Designing a minibinder for a Nudix hydrolase domain-containing protein from Erysipelotrichaceae

Target sequence: MKALLKNPDGQFLCLHKTKDEAIGDASDSLYDLPGGRKEAKETMMQGLFREVVEETGIHIQTEQVQCVLDETEVTRKDQSKLYVFTYLVHIGKEKVQLSEEHDAYVWVTKDSQMINKLPIYIQNLIQLTYKKDGE

Starting binder sequence: MRSRRERLRRFARSLVEALERAKKRGLRGLFEYAYKEFKEMFEDMAERFEEALRRIVRLSEEELERVYRRYKR

Co-folded model of the target and the binder:
């Protein structure tokens, strides 16, 4: 599960991985969204809320989750399938408290100068929220 | 501003739409995984919601049966 966290100023939270964390990751980009895998004992929402607070210090509840933005299948190196769901979540003005896995964070909009430095999947998700804002 | 019930209905609707997207893409594994996980979330929500949400889920099951028959070849 991944969370696209939107604050009251319309900004989205992206996390920057440490170099040590990135070595274990197949991605070329160090930026990612908050999130991770659910545990067997958790519902998908419980896993999402746990991962977000662990990585960002931000507590979220079910009522803040707006929708499923994206769903995809990823084939891992061992040929297993990983199913990734990204949720749009509206949050308040929150302070970010990073875990050891991340060394920086940014708040971005579609108009931010660094938007083009983010992974394409994040850029696409942000654009998708503007299409859905007509709701 | 919006009621808790209205918010949860919109969220539930987005889950059904995600299932429809997975079906249109022909991603059977994604559809089946999503259906299982979303059904669990929907059943938790059903204690708080109208019969209409259950009807929405039943319609998605009918669509799944059509897709399943297509992939039995």
């Amino acid at each position: 599960m991944k969370a696209l966290l939107k604050n009251p100023d319309g900004q989205f939270l992206c996390l920057h991985k440490t170099k040590d964390e990135a070595i274990g990751d197949a991605s070329d980009s160090l930026y990612d969204l908050p999130g991770g895998r659910k545990e067997a004992k958790e519902t998908m929402m419980q896993g999402l809320f746990r991962e977000v607070v662990e990585e960002t210090g931000i507590h979220i509840q079910t009522e803040q989750v707006q929708c499923v933005l994206d769903e995809t299948e990823v084939t891992r190196k061992d040929q297993s399938k990983l199913y990734v769901f990204t949720y749009l979540v509206h949050i308040g003005k929150e302070k970010v408290q990073l875990s050891e896995e991340h060394d920086a964070y940014v708040w971005v909009t579609k108009d931010s100068q660094m938007i083009n430095k983010l992974p394409i999947y994040i850029q696409n998700l942000i654009q998708l929220t503007y299409k859905k804002d007509g709701e | 501003m919006r009621s808790r019930r209205e918010r949860l209905r919109r969220f539930a609707r987005s889950l059904v739409e995600a299932l429809e997207r997975a079906k249109k893409r022909g991603l059977r594994g994604l559809f089946e995984y999503a259906y299982k996980e979303f059904k669990e979330m929907f059943e938790d929500m059903a204690e708080r919601f109208e019969e209409a949400l259950r009807r929405i889920v039943r319609l998605s099951e009918e669509e799944l049966e059509r897709v399943y028959r297509r992939y039995k070849r």

The site on the target spans strand residues Q66 to E73, Y83, F85 and Y87, together with helix and loop residues around K38 to Q46 and T62 to V65. The binder meets it with two helices. All structures here are predicted, and each outcome comes from comparing modelled interfaces, not from measurement. Replacements are always in the binder, and each trial is compared with the current lead, initially the starting design.

Trial 1. Binder R10 forms a salt bridge with target E135, and S14 with its hydroxyl lies against target C67, hydrogen-bonding to the V68 backbone. Binder R21 pairs with target E71, while L30 rests on target E71, T72, Y83 and F85. What do R10N, S14F, R21N and L30Y do together? Result: The variant is much less likely to bind, by the model, which cannot place it reliably. Lost charge pairs or crowding by the new rings could be responsible.

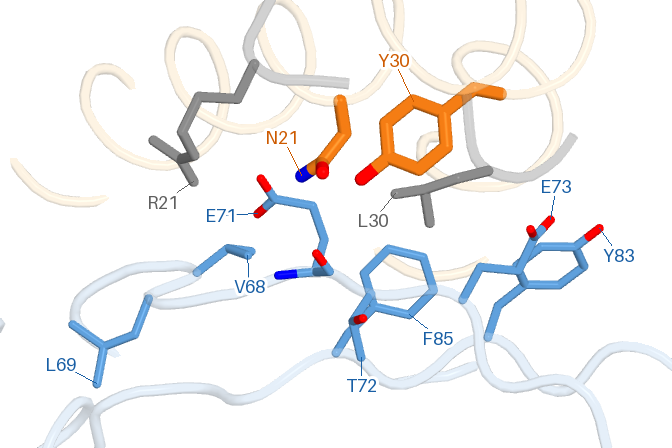
L30Y and R21N overlaid on the lead's pose near target V68, E71, Y83 and F85, with old side chains gray, new ones orange and target residues blue. Throughout, dashed lines are the polar contacts of just the one model drawn; the description keeps to bonds found in a majority of the models.

Trial 2. Binder F11, in the first helix, sits against target V65, Q66, C67 and Y87. How does F11K fare? Result: Predicted binding becomes far less likely, and no dependable pose emerges. This largely nonpolar patch probably offers little to offset burying a charge.

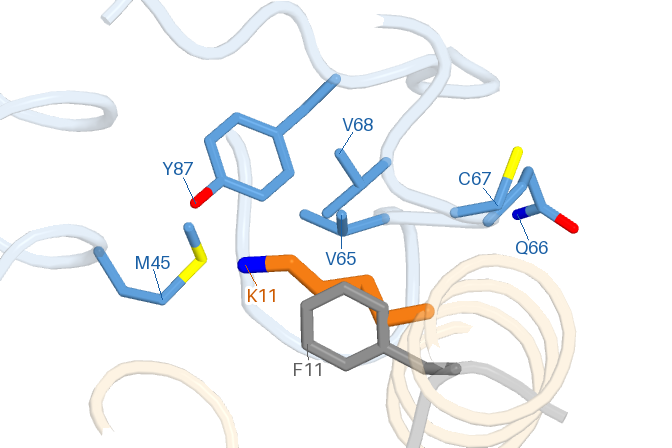
F11K overlaid on the lead's pose near target V65, Q66, C67 and Y87.

Trial 3. Binder G29, in the second helix, only grazes target E73 and Y83. What happens with G29T? Result: The model finds binding much less likely and the placement uncertain. A branched side chain may not fit here, or the backbone may need glycine's flexibility.

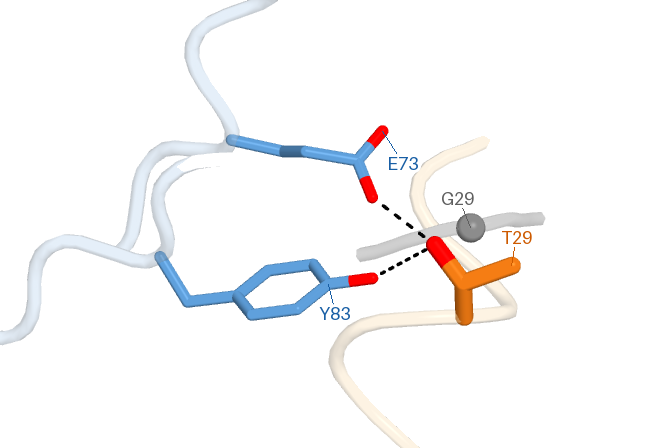
G29T beside target E73 and Y83.

Trial 4. Binder R4 pairs with target E63, and R7 hydrogen-bonds to the target's V65 backbone. Binder A18 touches target E71, and D44 brushes target T43. What follows from R4H, R7H, A18Y and D44L? Result: The modelled chance of binding falls sharply, with no settled pose. Histidine lacks arginine's reach and steady charge, and tyrosine may crowd position 18, but these effects cannot be separated.

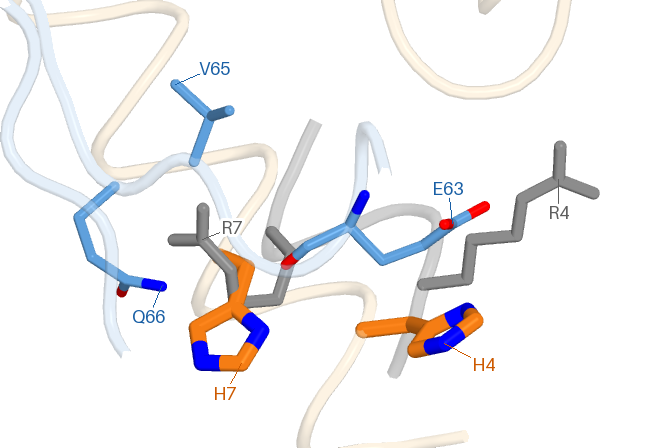
R7H and R4H near target E63, V65 and Q66.

Trial 5. Binder R7 reaches the backbone of target V65. What does R7Y do alone? Result: This design is far less likely to bind, by the model, and its position is unresolved. A rigid ring probably cannot reproduce arginine's flexible hydrogen bonding.

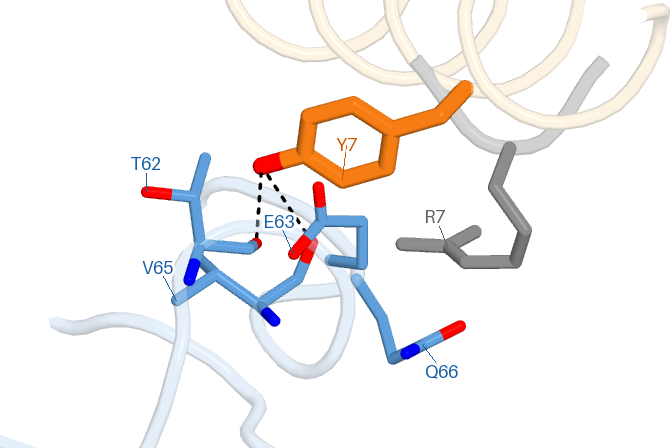
R7Y near target T62, E63, V65 and Q66.

Trial 6. Binder G29 lies at the edge of target E73 and Y83. How does G29M compare? Result: Again the model rates binding much less likely and gives no trustworthy pose. Methionine is flexible and unbranched, so branching alone cannot explain this position's sensitivity.

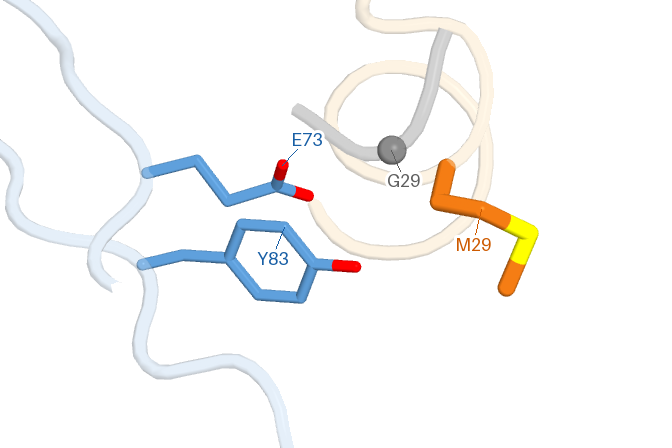
G29M beside target E73 and Y83.

Trial 7. Binder R7 bonds to the target's V65 backbone, L8 has no consistent partner, R21 pairs with target E71, and L30 lies against target Y83 and F85. What is the effect of R7D, L8Y, R21Y and L30Y? Result: Binding is predicted to be far less likely, with no reliable placement. Removing arginines and adding an acid may suit this acidic stretch of the target poorly, though the tyrosines could also interfere.

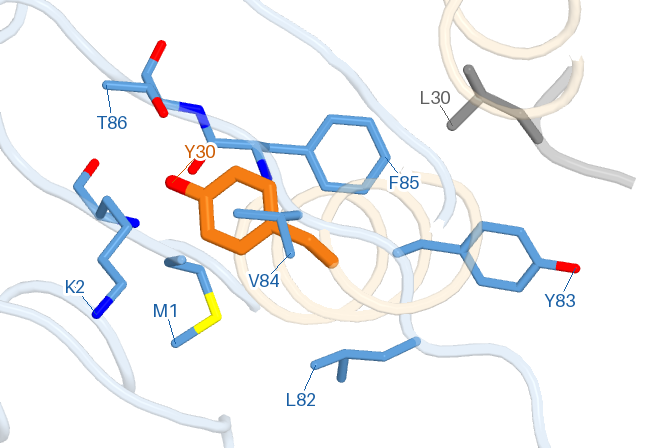
L30Y overlaid on the lead's pose, with target residues including Y83, V84 and F85.

Trial 8. Binder F49 sits in a loop and has no lasting contact with the target. What does F49Q do? Result: The variant is much more likely to bind, by the model, and becomes the current lead. Q49 makes no steady contact either, but binder R25 gains a salt bridge with target E71, and binder M41 now meets target M44. The effect seems indirect, perhaps through how the binder's helices settle, and the contacts do not establish its cause.

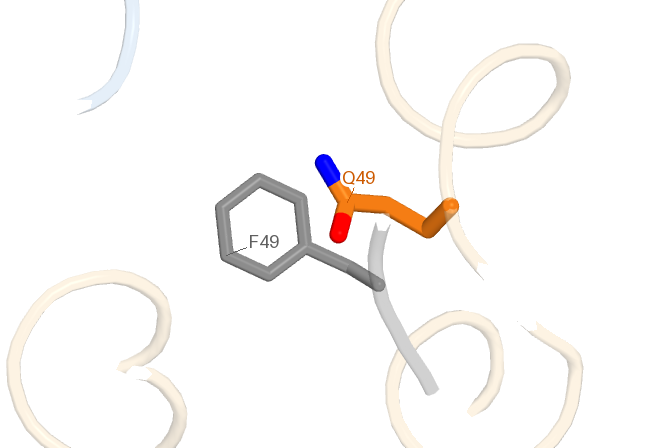
F49Q with the old binder overlaid on the new pose, and no target residue near enough to draw.

Trial 9. In the current lead, binder A18 touches target V68, R21 pairs with target E71, and L30 and A34 both rest on target F85. How do A18I, R21K, L30I and A34D fare? Result: The predicted likelihood of binding drops steeply, and the pose is uncertain. Aspartate against an aromatic ring is a plausible cause, although no replacement is isolated.

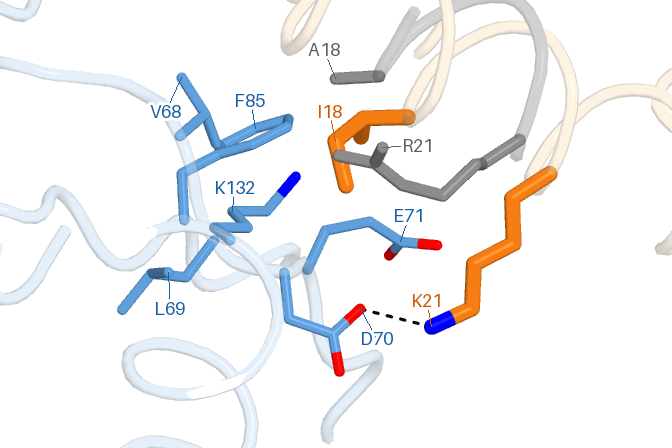
A18I and R21K near target V68, E71, F85 and K132.

Trial 10. Binder G29 still only skims target E73 and Y83. What comes of G29V? Result: The model makes binding much less likely, even though V29 packs against target Y83. With threonine and methionine, this suggests a position that needs glycine's small size or backbone freedom more than an added contact.

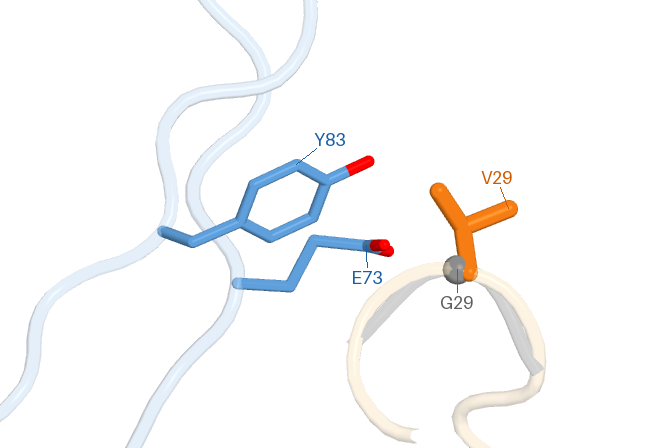
G29V beside target E73 and Y83.

Trial 11. Binder R10 lightly touches target Q66 and D133, and G29 borders target Y83. Binder E37 pairs with target K38 and touches M44, while F38 rests on target M44 and F85. What do R10N, G29W, E37W and F38W do? Result: This combination is far less likely to bind, by the model, and has no clear pose. The tryptophans may overfill the interface, and both the glycine and an acidic partner for target K38 are gone.

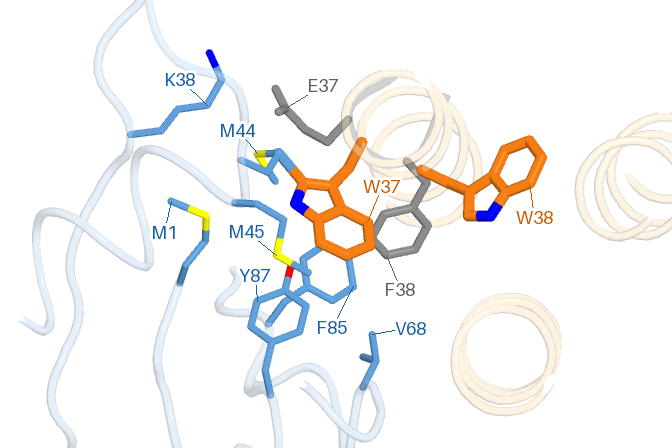
E37W and F38W near target K38, M44, V68 and F85.

Trial 12. Binder S14 bonds to the target's V68 backbone, R21 pairs with target E71, L27 grazes target E73, and Y33 lies on target Y83 and F85. What follows from S14D, R21G, L27E and Y33R? Result: Modelled binding is much less likely, with no convincing placement. The set removes a salt bridge and aromatic packing while adding acids near an acidic strand, any of which could matter.

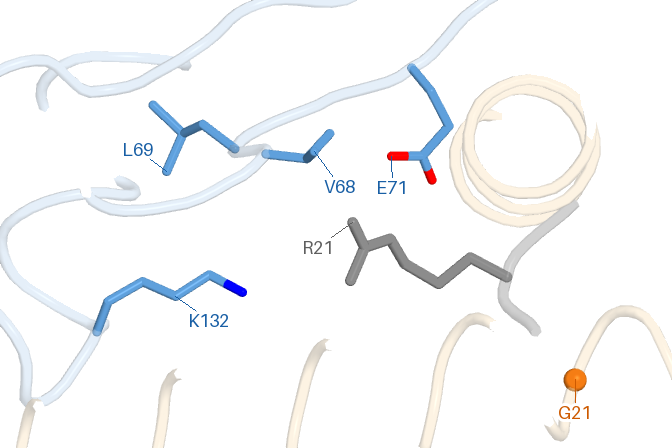
R21G overlaid on the lead's pose near target V68, L69, E71 and K132.

Trial 13. Binder M41 packs against target M44, M45 and Y87. How does M41D compare? Result: It is about as likely to bind, by the model, so the current lead stays. D41 still touches target M45 and hydrogen-bonds to its backbone and to T43. Binder R4 and R7 gain bonds to target E63 and F11 meets target T62, while L15 loses target V68. Polar bonding appears to compensate for lost packing.

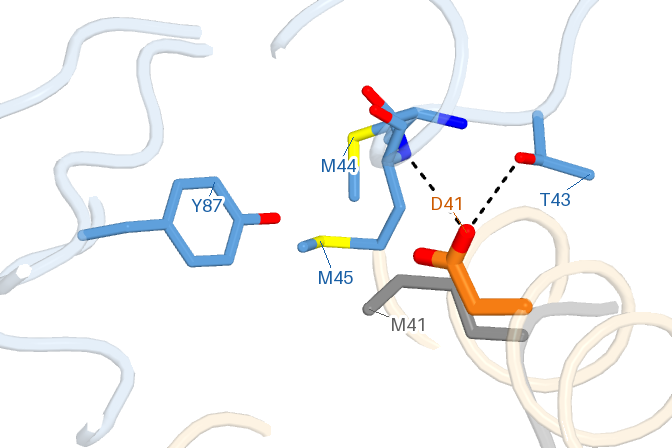
M41D near target T43, M44, M45 and Y87.

Trial 14. Binder Y33 lies against target Y83 and F85. What does Y33V do? Result: The model judges binding less likely. V33 touches the same residues, but probably covers their rings less fully than tyrosine does.

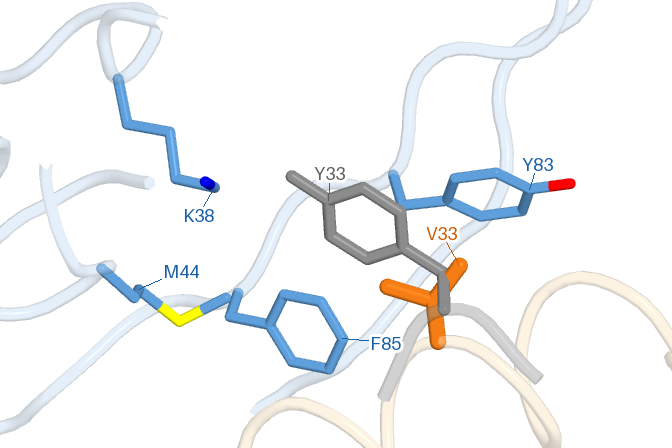
Y33V near target K38, M44, Y83 and F85.

Trial 15. Binder F11 contacts target V65, Q66, C67 and Y87, and A18 touches target V68. Binder E40 has no regular partner, and M41 rests on target M44, M45 and Y87. What is the effect of F11L, A18S, E40R and M41D? Result: This variant is more likely to bind, by the model, and all four replacements pass into the current lead. L11 trades target Y87 for M45, and S18 adds a hydrogen bond to target E71. R40 bonds to the backbone of target A40, K41 and E42, despite lying near the like charge of K38. D41 bonds to target T43 and the M44 and M45 backbone. Elsewhere, binder F38 reaches target V68 and D44 bonds to target Q46. Since M41D alone changed little, the gain presumably involves the other replacements or their combination.

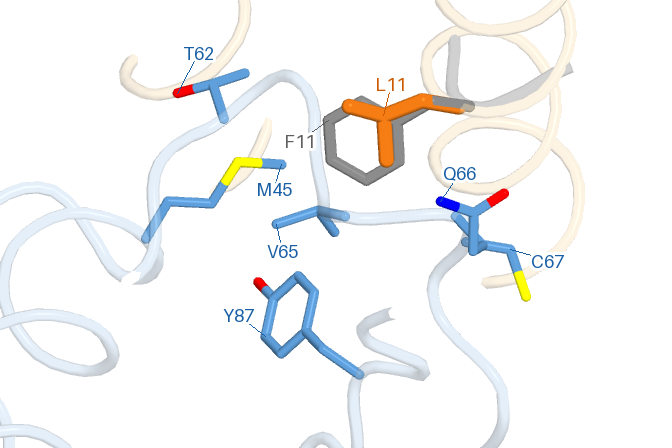
F11L near target M45, V65, Q66, C67 and Y87.

Trial 16. Binder L11 packs on target M45 and V65 to C67, and L15 on target V68. Binder E37 pairs with target K38, and D41 hydrogen-bonds to target T43 through M45. How do L11G, L15W, E37F and D41Y fare? Result: Binding becomes far less likely in the model, with no secure pose. Glycine probably leaves a gap, while the rings add bulk and displace polar partners.

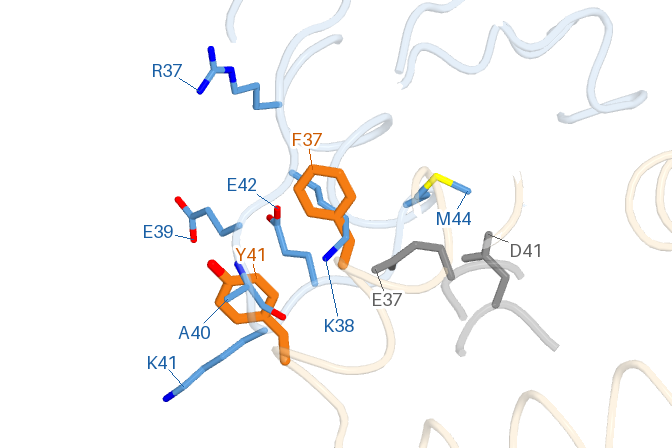
D41Y and E37F overlaid on the lead's pose near target K38, E42 and M44.

Trial 17. Binder R40 bonds to the backbone of target A40 to E42, close to target K38. What happens with R40Q? Result: The predicted likelihood of binding is essentially unchanged, and the current lead keeps R40. Q40 only brushes target K38, E42 and T43. The arginine's bonds seem dispensable, perhaps because repulsion from target K38 offsets them.

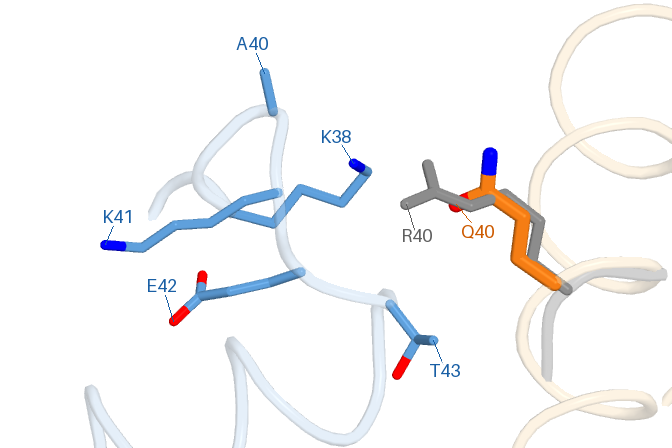
R40Q near target K38, A40, K41, E42 and T43.

The best design is that of trial 15, carrying F11L, A18S, E40R, M41D and F49Q. It has a confidently predicted interface and is much more likely to bind than the starting design, by the model.

Final binder sequence: MRSRRERLRRLARSLVESLERAKKRGLRGLFEYAYKEFKRDFEDMAERQEEALRRIVRLSEEELERVYRRYKR

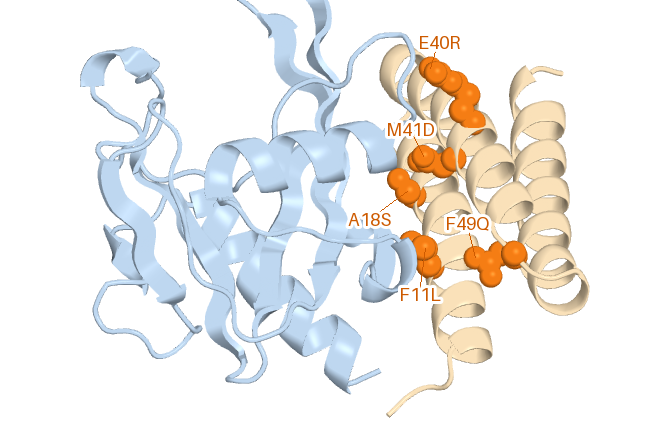
The final complex, with the target pale blue, the binder pale orange and the side chains that differ from the start as orange spheres.

For this target, the predictions favor a nonpolar center with polar edges. Binder L11 and L15 cover the target's M45 and V65 to V68 patch, while L30, Y33, A34 and F38 cover the area around target Y83, F85 and M44, with tyrosine preferred to valine at 33. Small hydroxyl side chains at binder 14 and 18 bond to the target's V68 backbone and E71, and binder R21 and R25 pair with that same glutamate. Binder E37 pairs with target K38, and D41 bonds to target T43 through M45, although methionine does about as well there. Position 40 accepts arginine or glutamine.

Away from the main contacts, the predictions favor glycine at binder 29 and glutamine over phenylalanine at 49. They argue against lysine at 11, against tyrosine at 7 (tested only in the starting design), and against introducing several bulky rings or new charges into the interface at once.